The starting design is a 121-residue nanobody directed at a gene transfer agent family protein from Devosia. Positions are numbered sequentially along each chain, not by an antibody convention.

Target: MHNAFFGDRERDFSLTPHLIPELEKLTGKEIAAIIEGTRRMGYAEMVHAVRLGLIGAGAHPQEAAELVQTYVEAHPLGELHLLALNILTDLWTGTSEGVTDEVAA

Starting nanobody: QVQLQESGGGLVQPGGSLRLSCAASGRISRNNIMSWFRQAPGKEREFVAVAYRGNIFTFYADSVQGRFTVSRDDAKNTVYLQMNSLKPEDTAVYYCAISDGSSFREEDLYWGQGTQVTVSS

All structures and effects on binding described here come from computation, and none has been measured in a laboratory.

CDR2 lies across a helical face of the target. The binder's Y52, I56, F57 and F59 pack against a surface formed by target I35, R39, L85, L88, T89 and W92, while binder R53 makes a salt bridge with target D90. From CDR3, F104 rests on target L82 and the backbone of G101 hydrogen-bonds to target N86. CDR1 meets both ends of the target chain: binder R30 and N31 reach target M1 and H2, and binder R27 and I28 engage target E102 and V103. Each round is compared with the working design, meaning the best so far.

Round 1 tries G26K in CDR1, which is expected to reduce affinity sharply. The glycine only grazes target V103, A104 and A105, and with lysine the complex cannot be placed reliably. So light a contact does not explain the loss. Glycine allows backbone angles that other residues resist, and the loop may depend on that freedom.

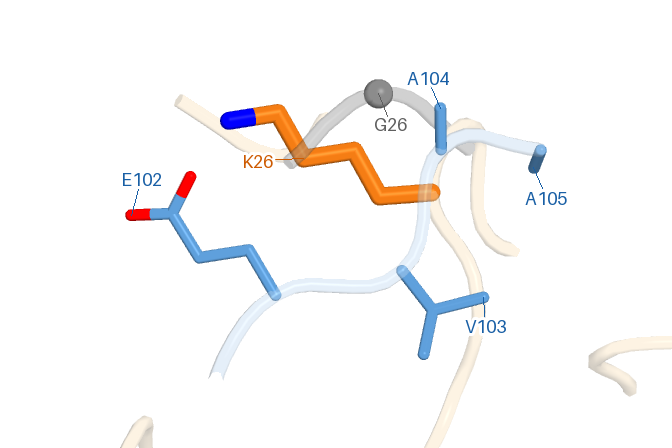
G26K is overlaid on the earlier pose near target E102 to A105, with the old side chain gray, the new one orange and target residues blue. Dashes in these pictures mark polar contacts in a single prediction; only those that persist from model to model count as bonds in the text.

In round 2, the CDR2 change R53M is predicted to be strongly deleterious. Arginine packs on target T89 and pairs with target D90. Methionine offers a long, flexible chain but no charge, and no dependable pose emerges, which suggests that packing cannot replace the salt bridge.

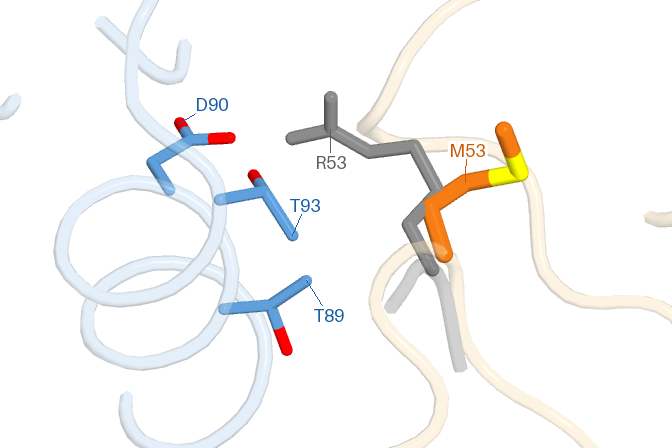
R53M is laid onto the earlier pose beside target T89, D90 and T93.

Round 3 makes G26I, computed to be highly unfavorable. A hydrophobic side chain might seem suited to the target's nearby valine and alanines, yet the binding mode becomes uncertain. Isoleucine branches close to the backbone and could restrict the loop.

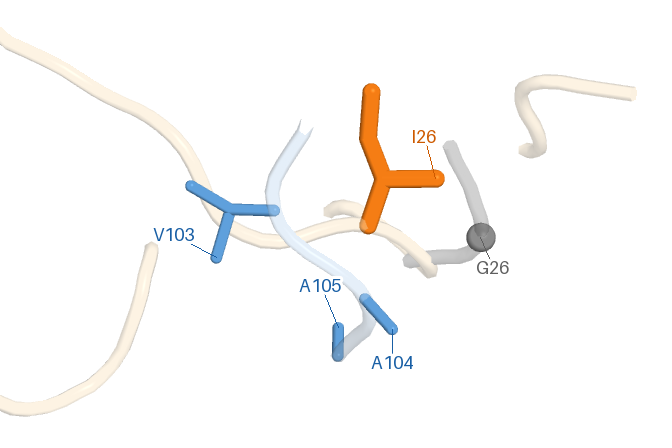
G26I is laid onto the earlier pose near target V103, A104 and A105.

F57L, in round 4, is expected to reduce affinity greatly. This CDR2 phenylalanine bridges target I35 and R39 on one side and L85 and L88 on the other. Leucine gives no well-defined complex, perhaps because it is too small to span that patch, although it is also hydrophobic.

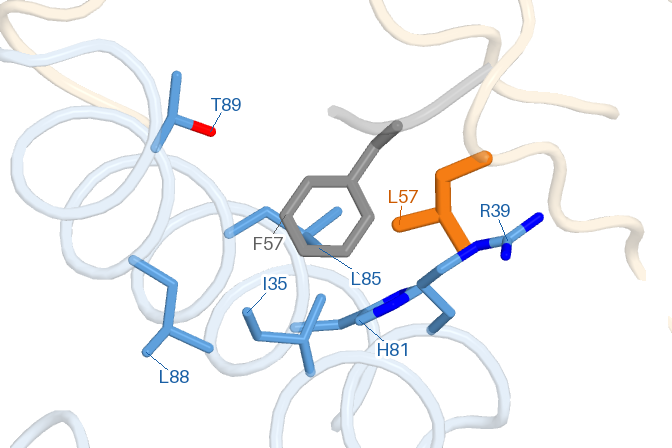
F57L is shown among target I35, R39, L85 and L88.

Round 5 combines G26S with S103E in CDR3, and the pair is predicted to be strongly deleterious. Binder G26 brushes the target's tail and binder S103 brushes target L82; after the changes, the pose is unresolved. Losing the glycine or putting a charge beside a leucine could each be responsible, and this round cannot separate them.

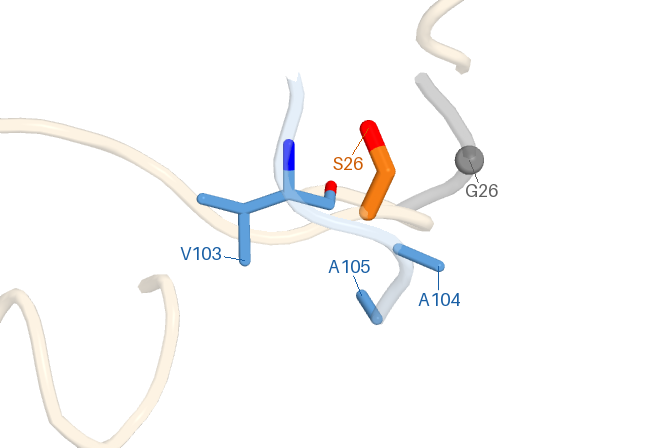
G26S is overlaid on the earlier pose beside target V103, A104 and A105.

Round 6 brings I56F in CDR2, computed to be very unfavorable. Isoleucine fits against target I35, T89 and W92, whereas phenylalanine leaves no trustworthy arrangement. The space probably suits a compact, branched side chain better than a broad ring.

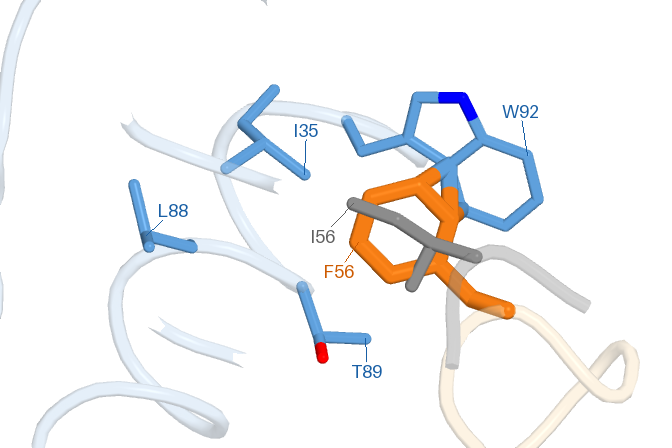
I56F is shown with target I35, L88, T89 and W92.

In round 7, N32Q in CDR1 is expected to enhance affinity, and it enters the working design. Asparagine has no lasting contact with the target. Glutamine carries the same amide one carbon farther out, hydrogen-bonds to both the side chain and the backbone of target N86, and packs on target T89.

The pose also shifts. Binder R30 gains a salt bridge with target D90, Y52 gains packing on target T89, and R53 gains a hydrogen bond to target T93, while binder N31 loses its hold on target H2. The benefit plausibly comes from both the longer reach and this reseating.

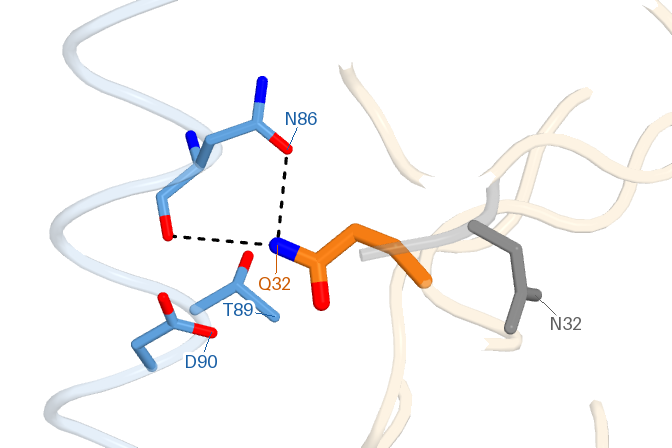
N32Q is shown next to target N86, T89 and D90.

Round 8 tests Y52I, and a large reduction in affinity is expected. The tyrosine now lies on target L85 and T89, but the isoleucine variant has no reliable placement. A flat ring may cover this stretch of helix in a way that a short, branched chain cannot.

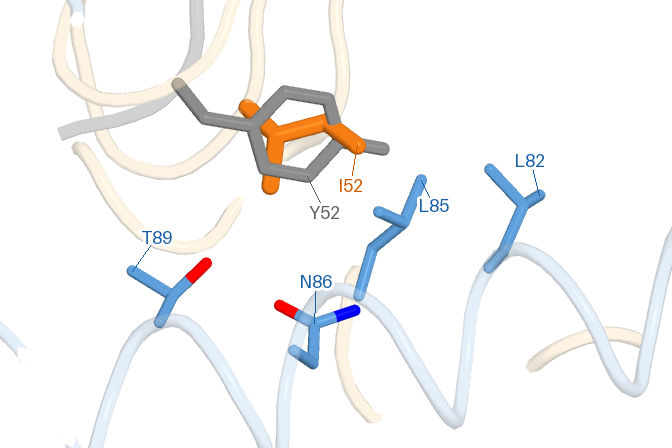
Y52I is shown against target L82, L85, N86 and T89.

R53K, the change in round 9, is predicted to be severely deleterious. Besides its salt bridge with target D90, the arginine now hydrogen-bonds to target T93 and the backbone of S96, and packs on T93 and E97. Lysine keeps the charge, yet the pose is in doubt. Taken with R53M, this points to a need for arginine's guanidinium group, which can serve several partners at once.

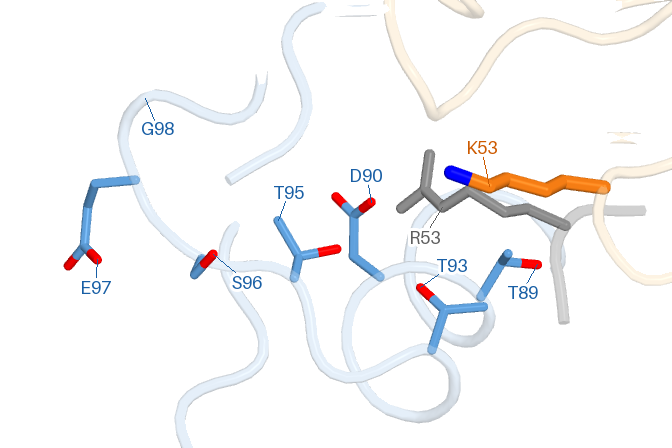
R53K is shown with target T89, D90, T93, S96 and E97.

Round 10 introduces F104L in CDR3, which is computed to be favorable and is carried forward with N32Q. Both side chains pack on target L82, so the contacts do not explain the gain. Leucine may simply fit this small hydrophobic spot more comfortably.

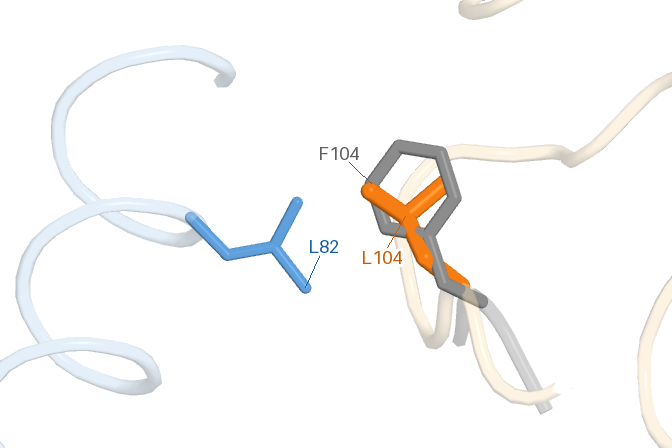
F104L is shown beside target L82.

In round 11, S102G in CDR3 is expected to reduce affinity steeply. The serine makes only glancing contact with target H2 and L82, yet with glycine no convincing pose is found. The contacts offer little explanation, though glycine could loosen the loop in this background.

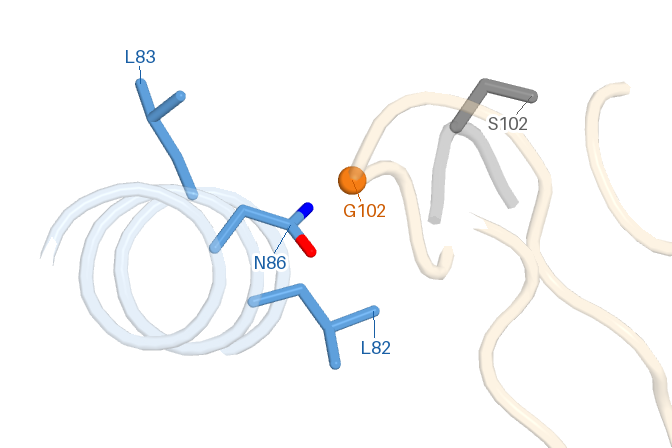
S102G is shown near target L82, L83 and N86.

Round 12 makes F57Y, predicted to be strongly deleterious. Tyrosine adds just a hydroxyl to the ring that sits on target I35, R39, L85 and L88, and the binding mode becomes unclear. That polar group may find neither room nor a partner in a largely hydrophobic site.

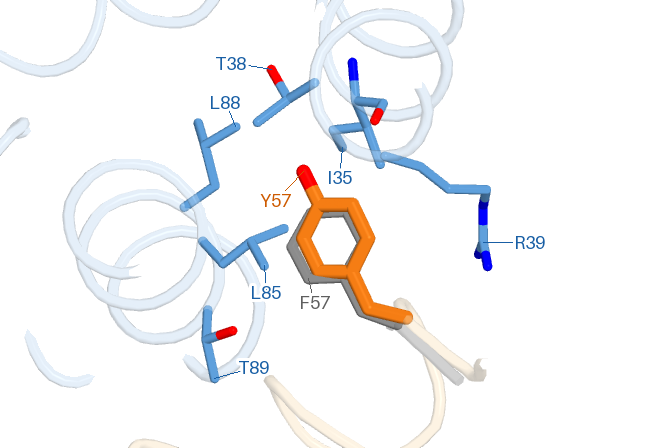
F57Y is laid onto the earlier pose among target I35, T38, R39, L85 and L88.

Round 13 returns to F57L, now alongside Q32 and L104, and it is again computed to be highly unfavorable. Phenylalanine still has the same target partners, and leucine again yields no settled complex. The gains elsewhere do not appear to relax the need for this ring.

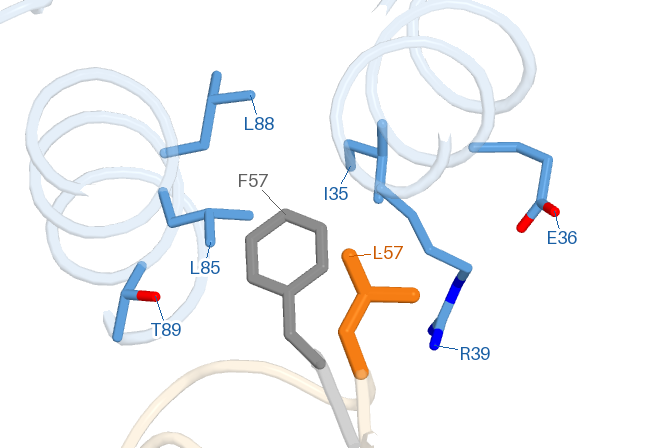
F57L is overlaid on the earlier pose with target I35, R39, L85 and L88.

Round 14 pairs Y52F with S102G; together they are predicted to be beneficial, and both join the working design. Without the hydroxyl, binder F52 keeps the packing on target L85 and T89 and adds L82. Binder G102 replaces serine's faint contacts with a backbone hydrogen bond to target N86, while binder G101 switches its backbone bond from target N86 to H2.

S102G alone is predicted to be very costly in round 11, so its effect seems to depend on context. Y52F is never tested alone, and the credit therefore stays with the pair.

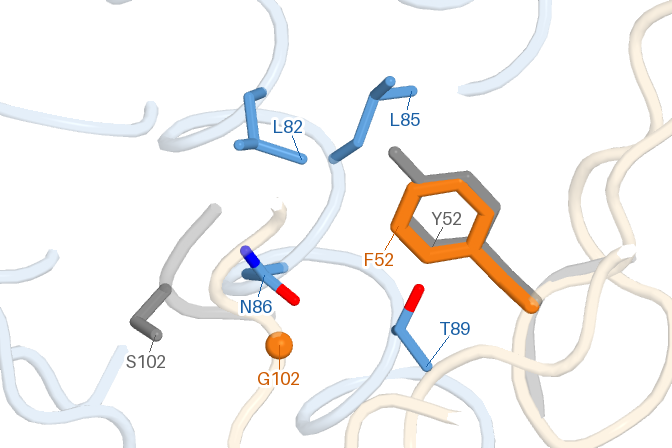
Y52F and S102G are shown with target L82, L85, N86 and T89.

In round 15, F59V is expected to reduce affinity. The phenylalanine packs on target R39, H81 and L85, whereas valine only just reaches L85. Binder F52 picks up packing on target N86, but this apparently does not make up for the surface left uncovered.

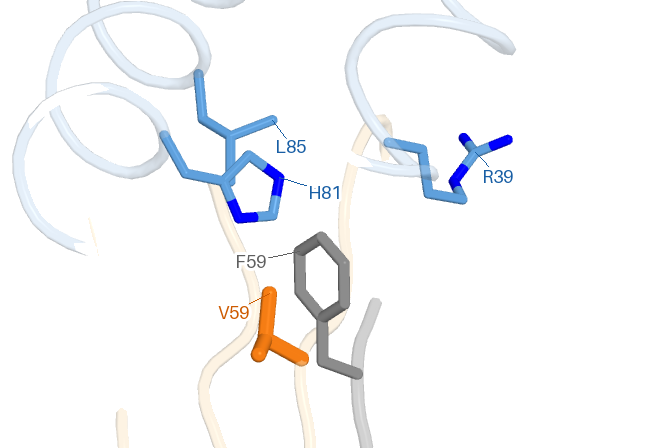
F59V is shown near target R39, H81 and L85.

Round 16 tries G102D, which is computed to be unfavorable. Aspartate loses the glycine's backbone hydrogen bond to target N86 and merely skims target H2, N3 and L82. Binder G101 moves back from target H2 to N86. With F52 present, glycine seems to permit a better loop arrangement, and the new charge finds no salt bridge.

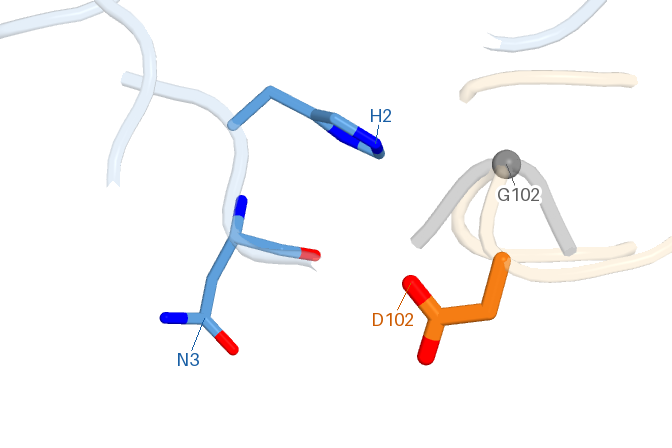
G102D is shown near target H2 and N3, with the old binder laid onto the new pose.

Round 17 combines R53K and F57L, and the expected loss of affinity is large. The changes replace the arginine that holds target D90 and T93 and the ring that covers target I35, R39, L85 and L88. No credible pose remains, in keeping with each change's earlier result alone.

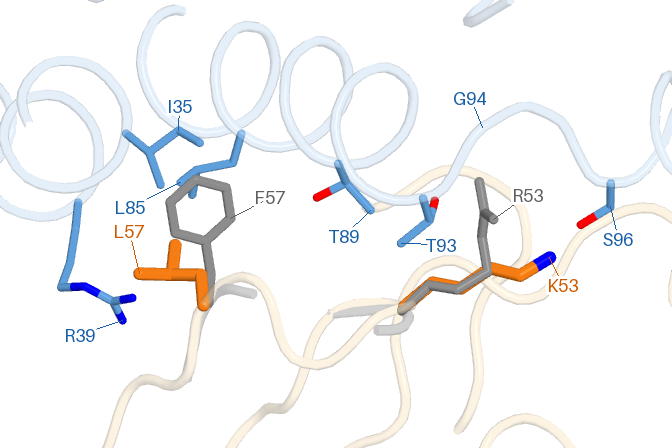
R53K and F57L are overlaid on the earlier pose with target I35, R39, L85, T89 and T93.

The best design overall is that of round 14, carrying N32Q, Y52F, S102G and F104L. Its interface is modelled with confidence, and it is predicted to be a large improvement on the start.

Final nanobody: QVQLQESGGGLVQPGGSLRLSCAASGRISRNQIMSWFRQAPGKEREFVAVAFRGNIFTFYADSVQGRFTVSRDDAKNTVYLQMNSLKPEDTAVYYCAISDGGSLREEDLYWGQGTQVTVSS

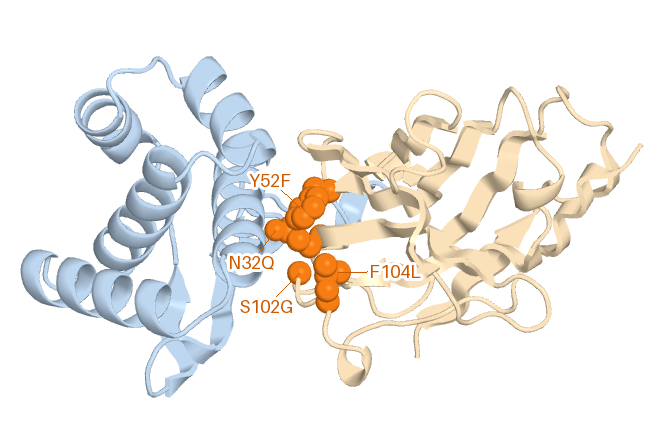
The whole final complex is shown with the target pale blue, the binder pale orange and side chains that differ from the start as orange spheres.

For this target, the predictions favor a closely fitted hydrophobic cover from CDR2. That means phenylalanine at binder position 57 over target I35, R39, L85 and L88, phenylalanine at 59 by target R39, H81 and L85, and isoleucine at 56 against target I35, T89 and W92. Position 52 does best with a ring along target L82, L85 and T89, and leucine at 104 suits target L82.

Beside this cover, they favor polar groups with enough reach: arginine at binder 53 for target D90 and T93, glutamine at 32 for target N86 and D90, and the retained R30, which also pairs with D90. Binder backbone groups add hydrogen bonds, from I56 and T58 to target R39, from G101 to target H2, and from G102 to target N86. Glycine at 102 is favored only in company with F52.

The predictions argue against smaller aliphatic residues at binder 52, 57 and 59, a hydroxyl at 57, a ring at 56, lysine or methionine at 53, and aspartate at 102. They also favor leaving binder G26 in place, since every variant that replaces it is predicted to fare far worse, even though it has so little contact with the target.